Substitutions in an antibody Fv against a PadR family regulator

The target is a PadR family transcriptional regulator from Cyanophyceae.

Target sequence: MALSHAILAAINDCPCSGYDLAKRFDGSVGFFWNATHQQIYRELTKLEEQSQLDARLVQQEHRPDKKIYTLTSKGEETLRSWIE

Starting Fv, numbered sequentially along each chain: VH: QVQLVQSGAEVKKPGASVKVSCKASGYTSDLADVHWVRQAPGQGLEWMGTISIYSGEANYAQKFQGRVSMTRDTSTSTVYMELSSLRYEDTAVYYCARMEVEEVVYSPPNNFILTVYWGQGTLVTVSS VL: QSVLTQPASVSGSPGQSITISCTGTSSDLGDDNGVSWYQQHPGKAPKLMIYEVSQRPSGVSSRFSGSKSGNTASLTISGLQAEDEADYYCFSELNTSNMVFGGGTKLTVL

The predicted pose of the binder on its target:
């Protein structure tokens, strides 16, 4: 499985920011998917450019706003075809 | 600002090992990977491997598999690179490079900012 | 075996534009790979000039720009100045175990 598959699966499980995703890769996901933080963010950029992810701003009290990634219909189809 | 201070120069005999330290001070990001890069006299840069600060997991260039070990000590904010079975061609300046990533929210198409901090370098000389 | 090929040297006059090339295979420099450029003055640690093909870090002059077409990445320096005289390295990463520097290019400002 490629890094893109791991990212799509992780975001499908729980939409999150790139920071949260990177921390998840440092934790339990990183056990199976070894990647640098730069590689994770590069892949997020690629998936967004390919319209497999959307991102939107979420305002936070007392913290900088954050960007939350979710799968698009295309991203869901891609993930489903790999799982099958 | 983050500063990286490396251990001092070393002279080693062939067959010995060397362990170089790289200590970070100042405000550091949670999202950091440390790379080790060496440069033989008059030569170019050579990537040796990377270690994740959080997980402590290291990955090595194939050339160094079996001879290199990278570790970190979170309590002292220090990473280490140990190179064993030294040869004359291992004579080089060894650099640590801390790569920190910061997520960008408001500046499409940019997704992140990369900042790279370098240690001052550690000369390791392998000589009889 | 990953190899990034750079010219050994490039020269230019003050005020000119010069381009340093970095050529590899599609596995080393394809669309999925990030490319960085590092400047190194004699006796100093390298400095990041460009990352992710074309992104400029804070504090780096807009005279430096990067691009990639096919399997060739390029660093362009416009308005060449004496302090630009240095060695320049491209760097590419495929995964956590396969990262590589180019051989380096010595830039001379005449």
């Amino acid at each position: 499985m490629a890094l893109s598959h791991a990212i799509l699966a992780a975001i499908n499980d729980c939409p999150c920011s790139g920071y949260d995703l990177a921390k998840r890769f440092d934790g339990s996901v990183g056990f199976f998917w070894n990647a640098t933080h730069q590689q994770i963010y590069r892949e997020l950029t690629k998936l967004e450019e390919q319209s497999q992810l959307d991102a939107r701003l979420v305002q936070q009290e007392h913290r900088p706003d954050k960007k939350i990634y979710t799968l698009t219909s295309k991203g869901e189809e891609t993930l489903r075809s790999w799982i099958e | 600002q983050v500063q990286l201070v490396q251990s001092g120069a070393e002279v080693k005999k062939p067959g010995a090992s060397v362990k170089v330290s790289c200590k970070a001070s100042g405000y550091t990001s949670d999202l950091a990977d440390v790379h080790w890069v060496r440069q033989a006299p008059g030569q170019g840069l050579e990537w040796m491997g990377t270690i994740s600060i959080y997980s402590g997991e290291a990955n090595y260039a194939q050339k160094f598999q079996g001879r290199v070990s990278m570790t970190r000590d979170t309590s002292t904010s220090t990473v280490y690179m140990e190179l064993s079975s030294l040869r004359y061609e291992d004579t080089a300046v060894y650099y640590c490079a801390r790569m920190e990533v910061e997520e960008v929210v408001y500046s499409p198409p940019n997704n992140f900012i990369l900042t790279v901090y370098w240690g001052q370098g550690t000369l390791v000389t392998v000589s009889s | 075996q990953s190899v990034l090929t750079q010219p050994a040297s490039v020269s230019g006059s003050p005020g000119q534009s010069i381009t340093i090339s970095c050529t590899g295979t599609s596995s080393d420099l394809g669309d999925d790979n990030g490319v960085s450029w590092y400047q190194q003055h004699p006796g100093k640690a390298p400095k990041l000039m460009i990352y992710e093909v074309s992104q400029r870090p804070s504090g780096v002059s807009s005279r430096f720009s990067g691009s990639k077409s096919g399997n060739t990445a390029s660093l362009t320096i416009s308005g060449l100045q004496a302090e630009d005289e240095a060695d320049y390295y491209c760097f590419s990463e495929l995964n956590t175990s396969n990262m590589v520097f180019g051989g380096g290019t010595k830039l001379t400002v005449l």

All structures and binding changes here are computed, using a structure prediction model and its interface score, rather than measured.

1. What do heavy-chain Y54L and N59D in CDR-H2 do together with E103Y in CDR-H3? Result: Predicted affinity is about the same, so the starting design remains the baseline. L54 keeps contact with target D26 and adds K23, while D59 loses the hydrogen bond to target N34. Y103 hydrogen-bonds to target Y69 instead of the G18 backbone, and heavy-chain D33 loses its bonds to target H37. Gains and losses may cancel.

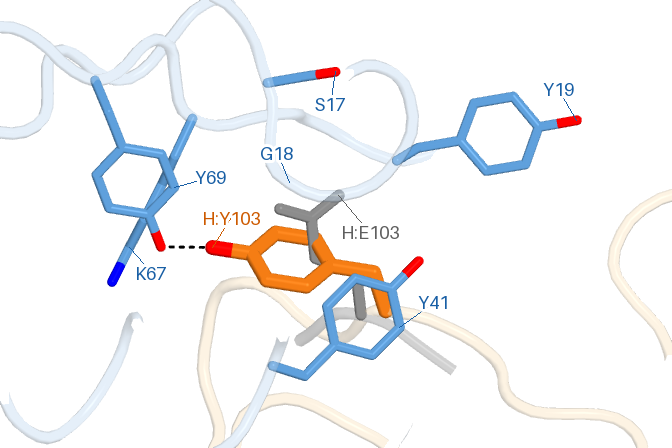
Heavy-chain E103Y, with the old side chain gray, the new one orange, and target residues including G18, Y41 and Y69 blue. These views use one predicted model apiece and draw its polar contacts as dashes; a bond that most other predictions lack is treated as absent in the text.

2. What follows from heavy-chain V101G in CDR-H3? Result: The variant is about level by the score, and the baseline stays. Glycine gives up valine's contacts with target H37, Q38 and Y41. A new hydrogen bond from heavy-chain E103 to the target Y19 backbone may partly compensate.

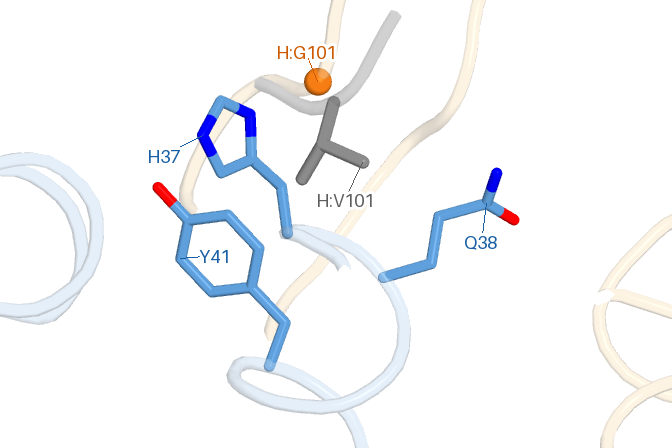
Heavy-chain V101G beside target H37, Q38 and Y41.

3. How does heavy-chain E103S fare alone? Result: Predicted affinity hardly moves, and the baseline stays. Serine still meets target Y41 but loses glutamate's contact with G18, including the backbone hydrogen bond. A long acidic side chain therefore seems dispensable here.

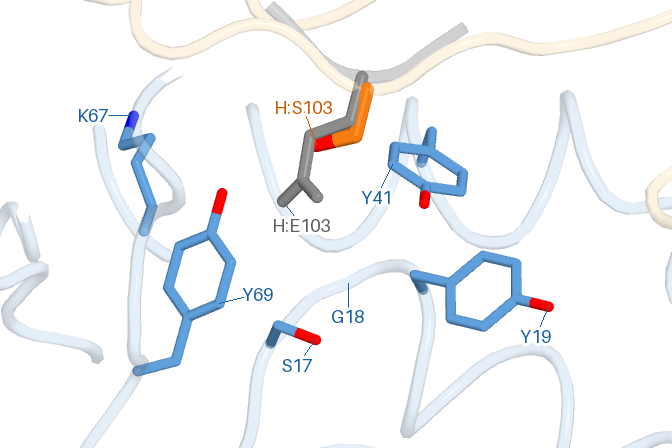
Heavy-chain E103S near target G18, Y19 and Y41.

4. What is the effect of heavy-chain N111S in CDR-H3? Result: The score is essentially unchanged, and N111 is retained. Asparagine hydrogen-bonds to target T45, Y69 and the Y41 backbone, whereas the shorter serine only grazes T45. Heavy-chain E103 and N110 pick up target Y69 and T45 respectively, perhaps covering the loss.

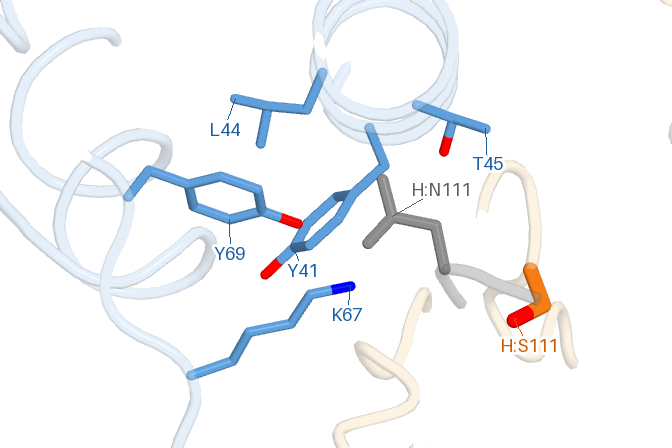
Heavy-chain N111S with target Y41, T45 and Y69.

5. What happens when heavy-chain D33N in CDR-H1 and E103H join light-chain E52K in CDR-L2? Result: Predicted affinity falls sharply, and the baseline stays. The model cannot place this variant reliably. In the baseline, D33 hydrogen-bonds to target H37, and E52 bonds to target Q38 and forms a salt bridge with R42. Lysine could repel that arginine, but the trial isolates no single cause.

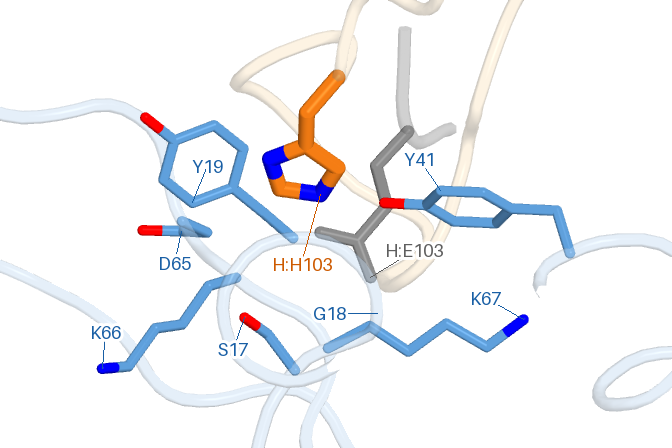
Heavy-chain E103H laid onto the earlier design's pose, near target G18, Y41 and K67.

6. How do heavy-chain D30W, N59Y and F112L, one in each heavy-chain CDR, compare with the baseline? Result: The combination is inferior by the score and is dropped. W30 loses aspartate's hydrogen bond to target Y19, and Y59 rests against target N34 without the former bond. L112 keeps target Y41 but loses the ring's contact with Q38. Any of these losses could contribute.

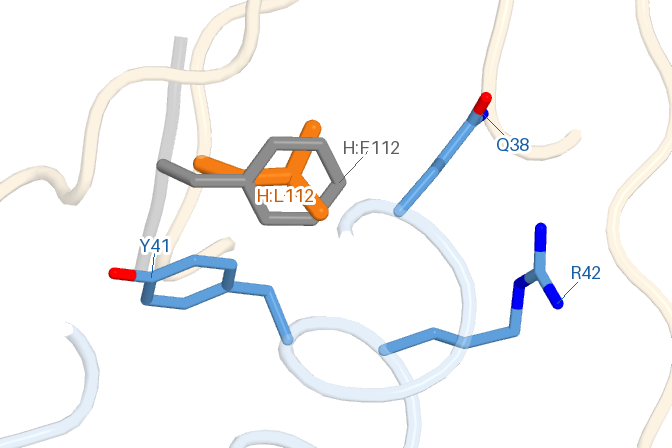
Heavy-chain F112L beside target Q38, Y41 and R42.

7. What comes of heavy-chain A32L in CDR-H1 and E103Y, plus light-chain N95Y in CDR-L3? Result: The variant is far inferior by the score, and the baseline stays. Its placement is too uncertain to assign contacts. Previously, A32 brushes target H37 and the N95 backbone bonds to target Q39. Since E103Y is tolerated in trial 1, added bulk at the other sites is a plausible, unproven cause.

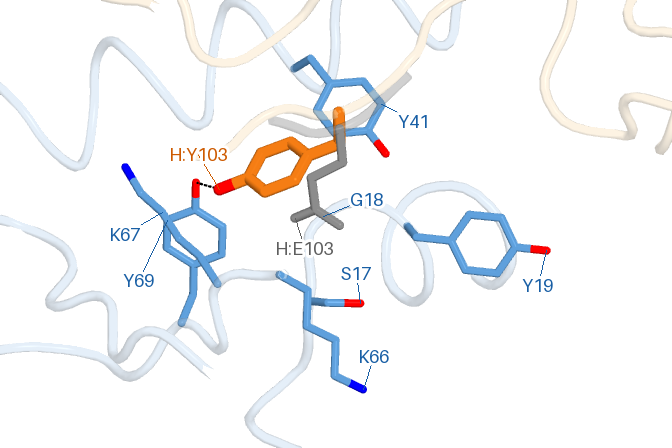
Heavy-chain E103Y with target G18, Y41, K67 and Y69.

8. What does light-chain M99R in CDR-L3 do? Result: Predicted affinity rises, and this becomes the baseline. Methionine only skims target T36 and Q39, and arginine only T36, so local contacts do not explain the gain. Elsewhere, heavy-chain S55 gains a hydrogen bond to target D26 and heavy-chain E57 meets target G27, while heavy-chain D33 loses its bonds to target H37. The effect may be indirect.

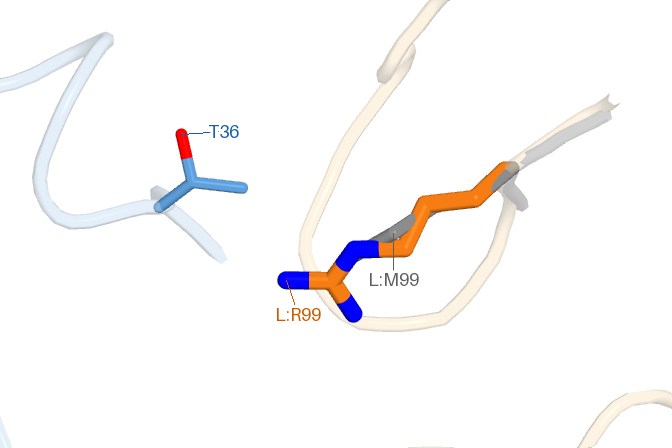
Light-chain M99R near target T36, with the old binder laid onto the new pose.

9. How does light-chain D28A in CDR-L1 fare? Result: Predicted affinity holds roughly steady, and D28 stays. Neither side chain contacts the target consistently, which may be why removing the charge matters little.

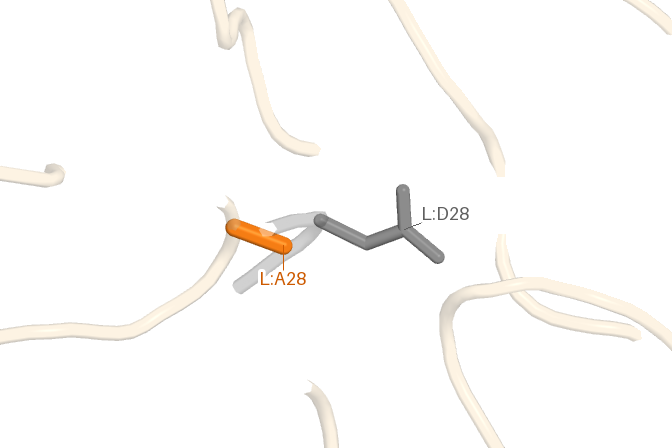
Light-chain D28A, with no target residue close enough to draw.

10. What follows from combining heavy-chain D30E, E57L and E103T across the heavy-chain CDRs? Result: Predicted affinity falls steeply, and the baseline stays. No dependable bound arrangement emerges. In the baseline, D30 bonds to target Y19 and pairs with K23, E57 lies against target G27, and E103 bonds to the target backbone at G18 and Y19. Disturbing these together may be too much, but individual effects are unresolved.

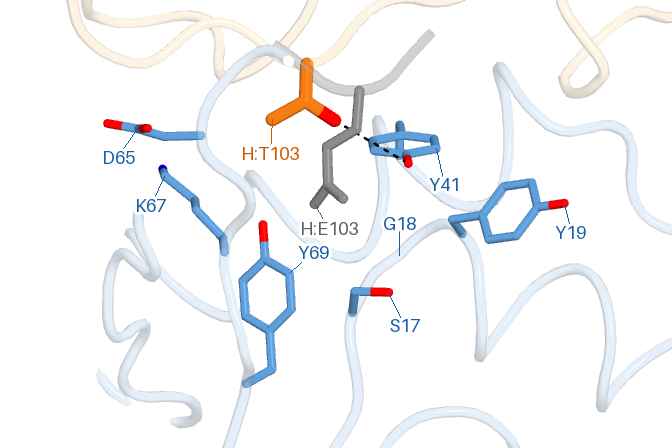
Heavy-chain E103T near target G18, Y19 and Y41.

11. What happens with heavy-chain M99Y in CDR-H3 and light-chain E93D and R99Y in CDR-L3? Result: The variant is superior by the score, and all three substitutions enter the baseline. Light-chain D93 trades contacts with target T36 and Q38 for a salt bridge to R42 and a bond from its own backbone to Q39. Light-chain Y99 lies against target T36 and hydrogen-bonds to Q39, as suits a ring bearing a hydroxyl. Heavy-chain Y99, like methionine, only grazes target Q38, while heavy-chain D33 regains its bonds to target H37. No substitution can be credited alone.

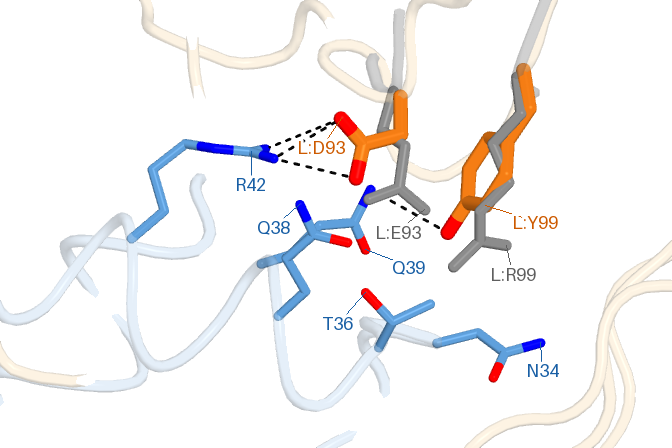
Light-chain E93D and R99Y near target T36, Q39 and R42, with the old binder laid onto the new pose.

12. What is the effect of light-chain T96V in CDR-L3? Result: The designs are comparable by the score, so T96 stays. Threonine lightly touches target Q39, whereas the similarly sized valine settles against A35. This small nonpolar contact apparently adds little.

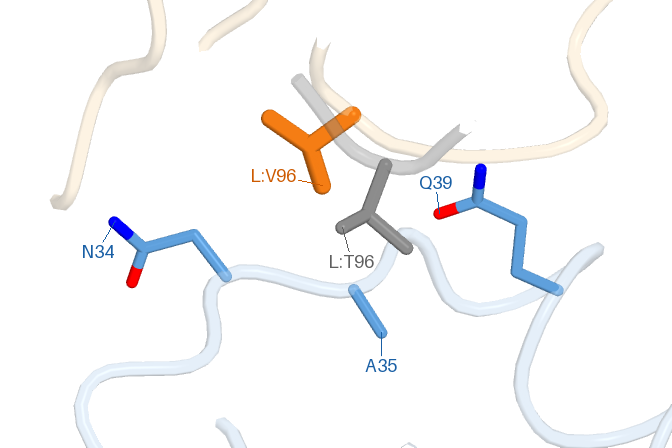
Light-chain T96V beside target N34, A35 and Q39.

13. How does heavy-chain Y54Q compare? Result: Predicted affinity is about the same, and Y54 stays. Glutamine, like tyrosine, lies against target K23 and D26. Leucine does so too in trial 1, suggesting that this contact needs no aromatic ring.

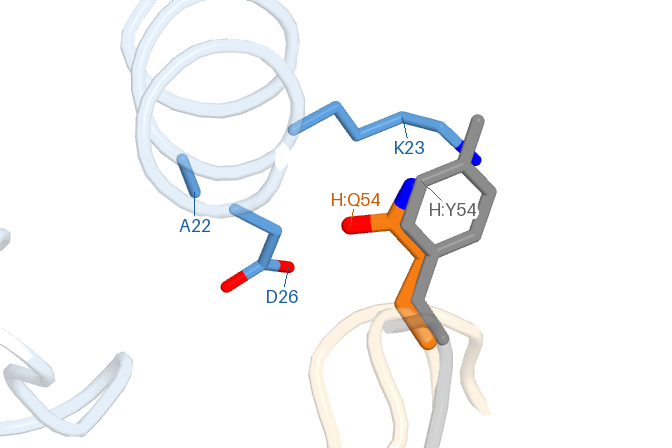
Heavy-chain Y54Q with target A22, K23 and D26.

14. What does heavy-chain E57N in CDR-H2 do? Result: Predicted affinity rises, and N57 joins the baseline. Both side chains make only glancing contact around target D26 and N34. Replacing an acid with a neutral amide plausibly eases repulsion from D26. Heavy-chain V105 and F112 also gain contacts with target K67 and R42 respectively.

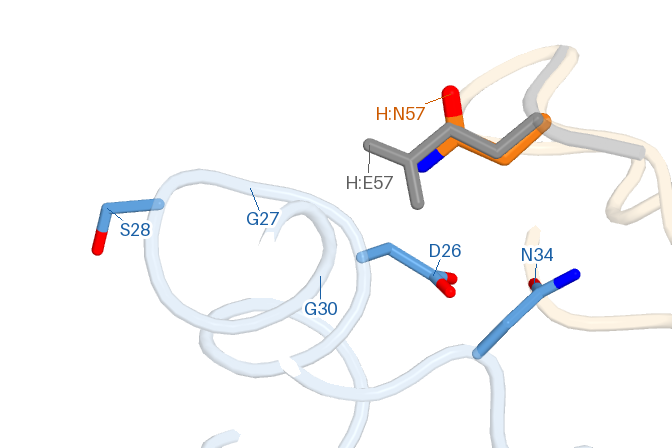
Heavy-chain E57N near target D26, G30 and N34.

15. What comes of heavy-chain S55K in CDR-H2? Result: The score barely shifts, and S55 stays. Lysine keeps the contact with target D26 and bonds to the G30 backbone, but forms no salt bridge. Heavy-chain S52 loses its hydrogen bond to target D26, possibly offsetting the gain.

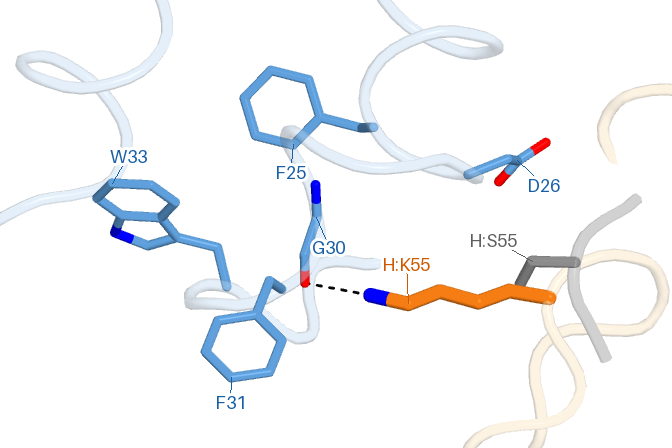
Heavy-chain S55K beside target D26, G30 and F31.

16. How does heavy-chain A58R in CDR-H2 fare? Result: Predicted affinity is little changed, and A58 stays. Both residues hydrogen-bond to target N34 through their own backbone, so the side chain probably matters little.

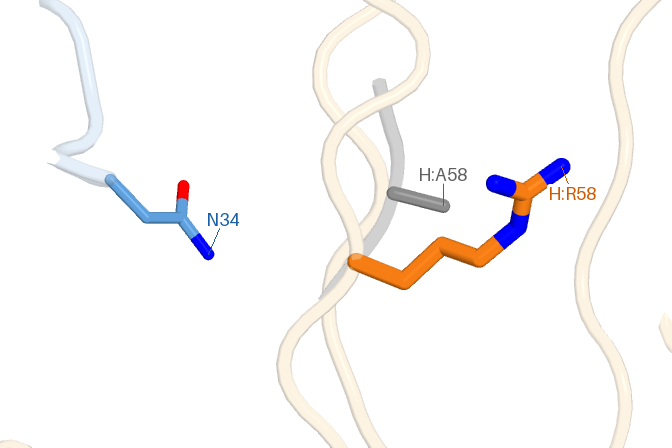
Heavy-chain A58R next to target N34.

The best design overall comes from trial 14 and is far superior to the start by the score, with a confidently modelled interface. Relative to the start, it carries heavy-chain E57N and M99Y and light-chain E93D and M99Y.

Final sequence: VH: QVQLVQSGAEVKKPGASVKVSCKASGYTSDLADVHWVRQAPGQGLEWMGTISIYSGNANYAQKFQGRVSMTRDTSTSTVYMELSSLRYEDTAVYYCARYEVEEVVYSPPNNFILTVYWGQGTLVTVSS VL: QSVLTQPASVSGSPGQSITISCTGTSSDLGDDNGVSWYQQHPGKAPKLMIYEVSQRPSGVSSRFSGSKSGNTASLTISGLQAEDEADYYCFSDLNTSNYVFGGGTKLTVL

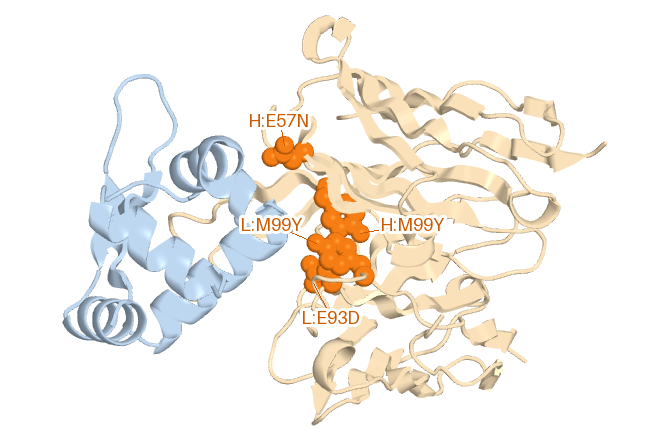
The whole final complex, with the target pale blue, the binder pale orange, and side chains that differ from the start as orange spheres.

The predictions favor a binder that covers target T36 through K46 with both polar and nonpolar groups. Acidic light-chain E52 and D93 pair with target R42, and light-chain D32 with target K46. Light-chain Y99 supplies a ring and a hydrogen bond at target T36 and Q39, although its benefit is seen only alongside light-chain D93 and heavy-chain Y99. Heavy-chain D30 and D33 hydrogen-bond to target Y19 and H37, with heavy-chain L31 against both. Nonpolar heavy-chain V101, F112 and L114 cover the area around target Q38 and Y41, while heavy-chain V105 and Y106 reach the patch around target L57 and D65.

Near target D26, the predictions prefer a neutral amide to an acid at heavy-chain position 57. Heavy-chain positions 54, 55, 58, 101, 103 and 111 each tolerate a single substitution, and extra contacts alone need not raise predicted affinity. On the evidence of combined substitutions only, the predictions disfavor a positive charge at light-chain position 52, added bulk at heavy-chain 32 and light-chain 95, and replacing heavy-chain D30, D33 or F112.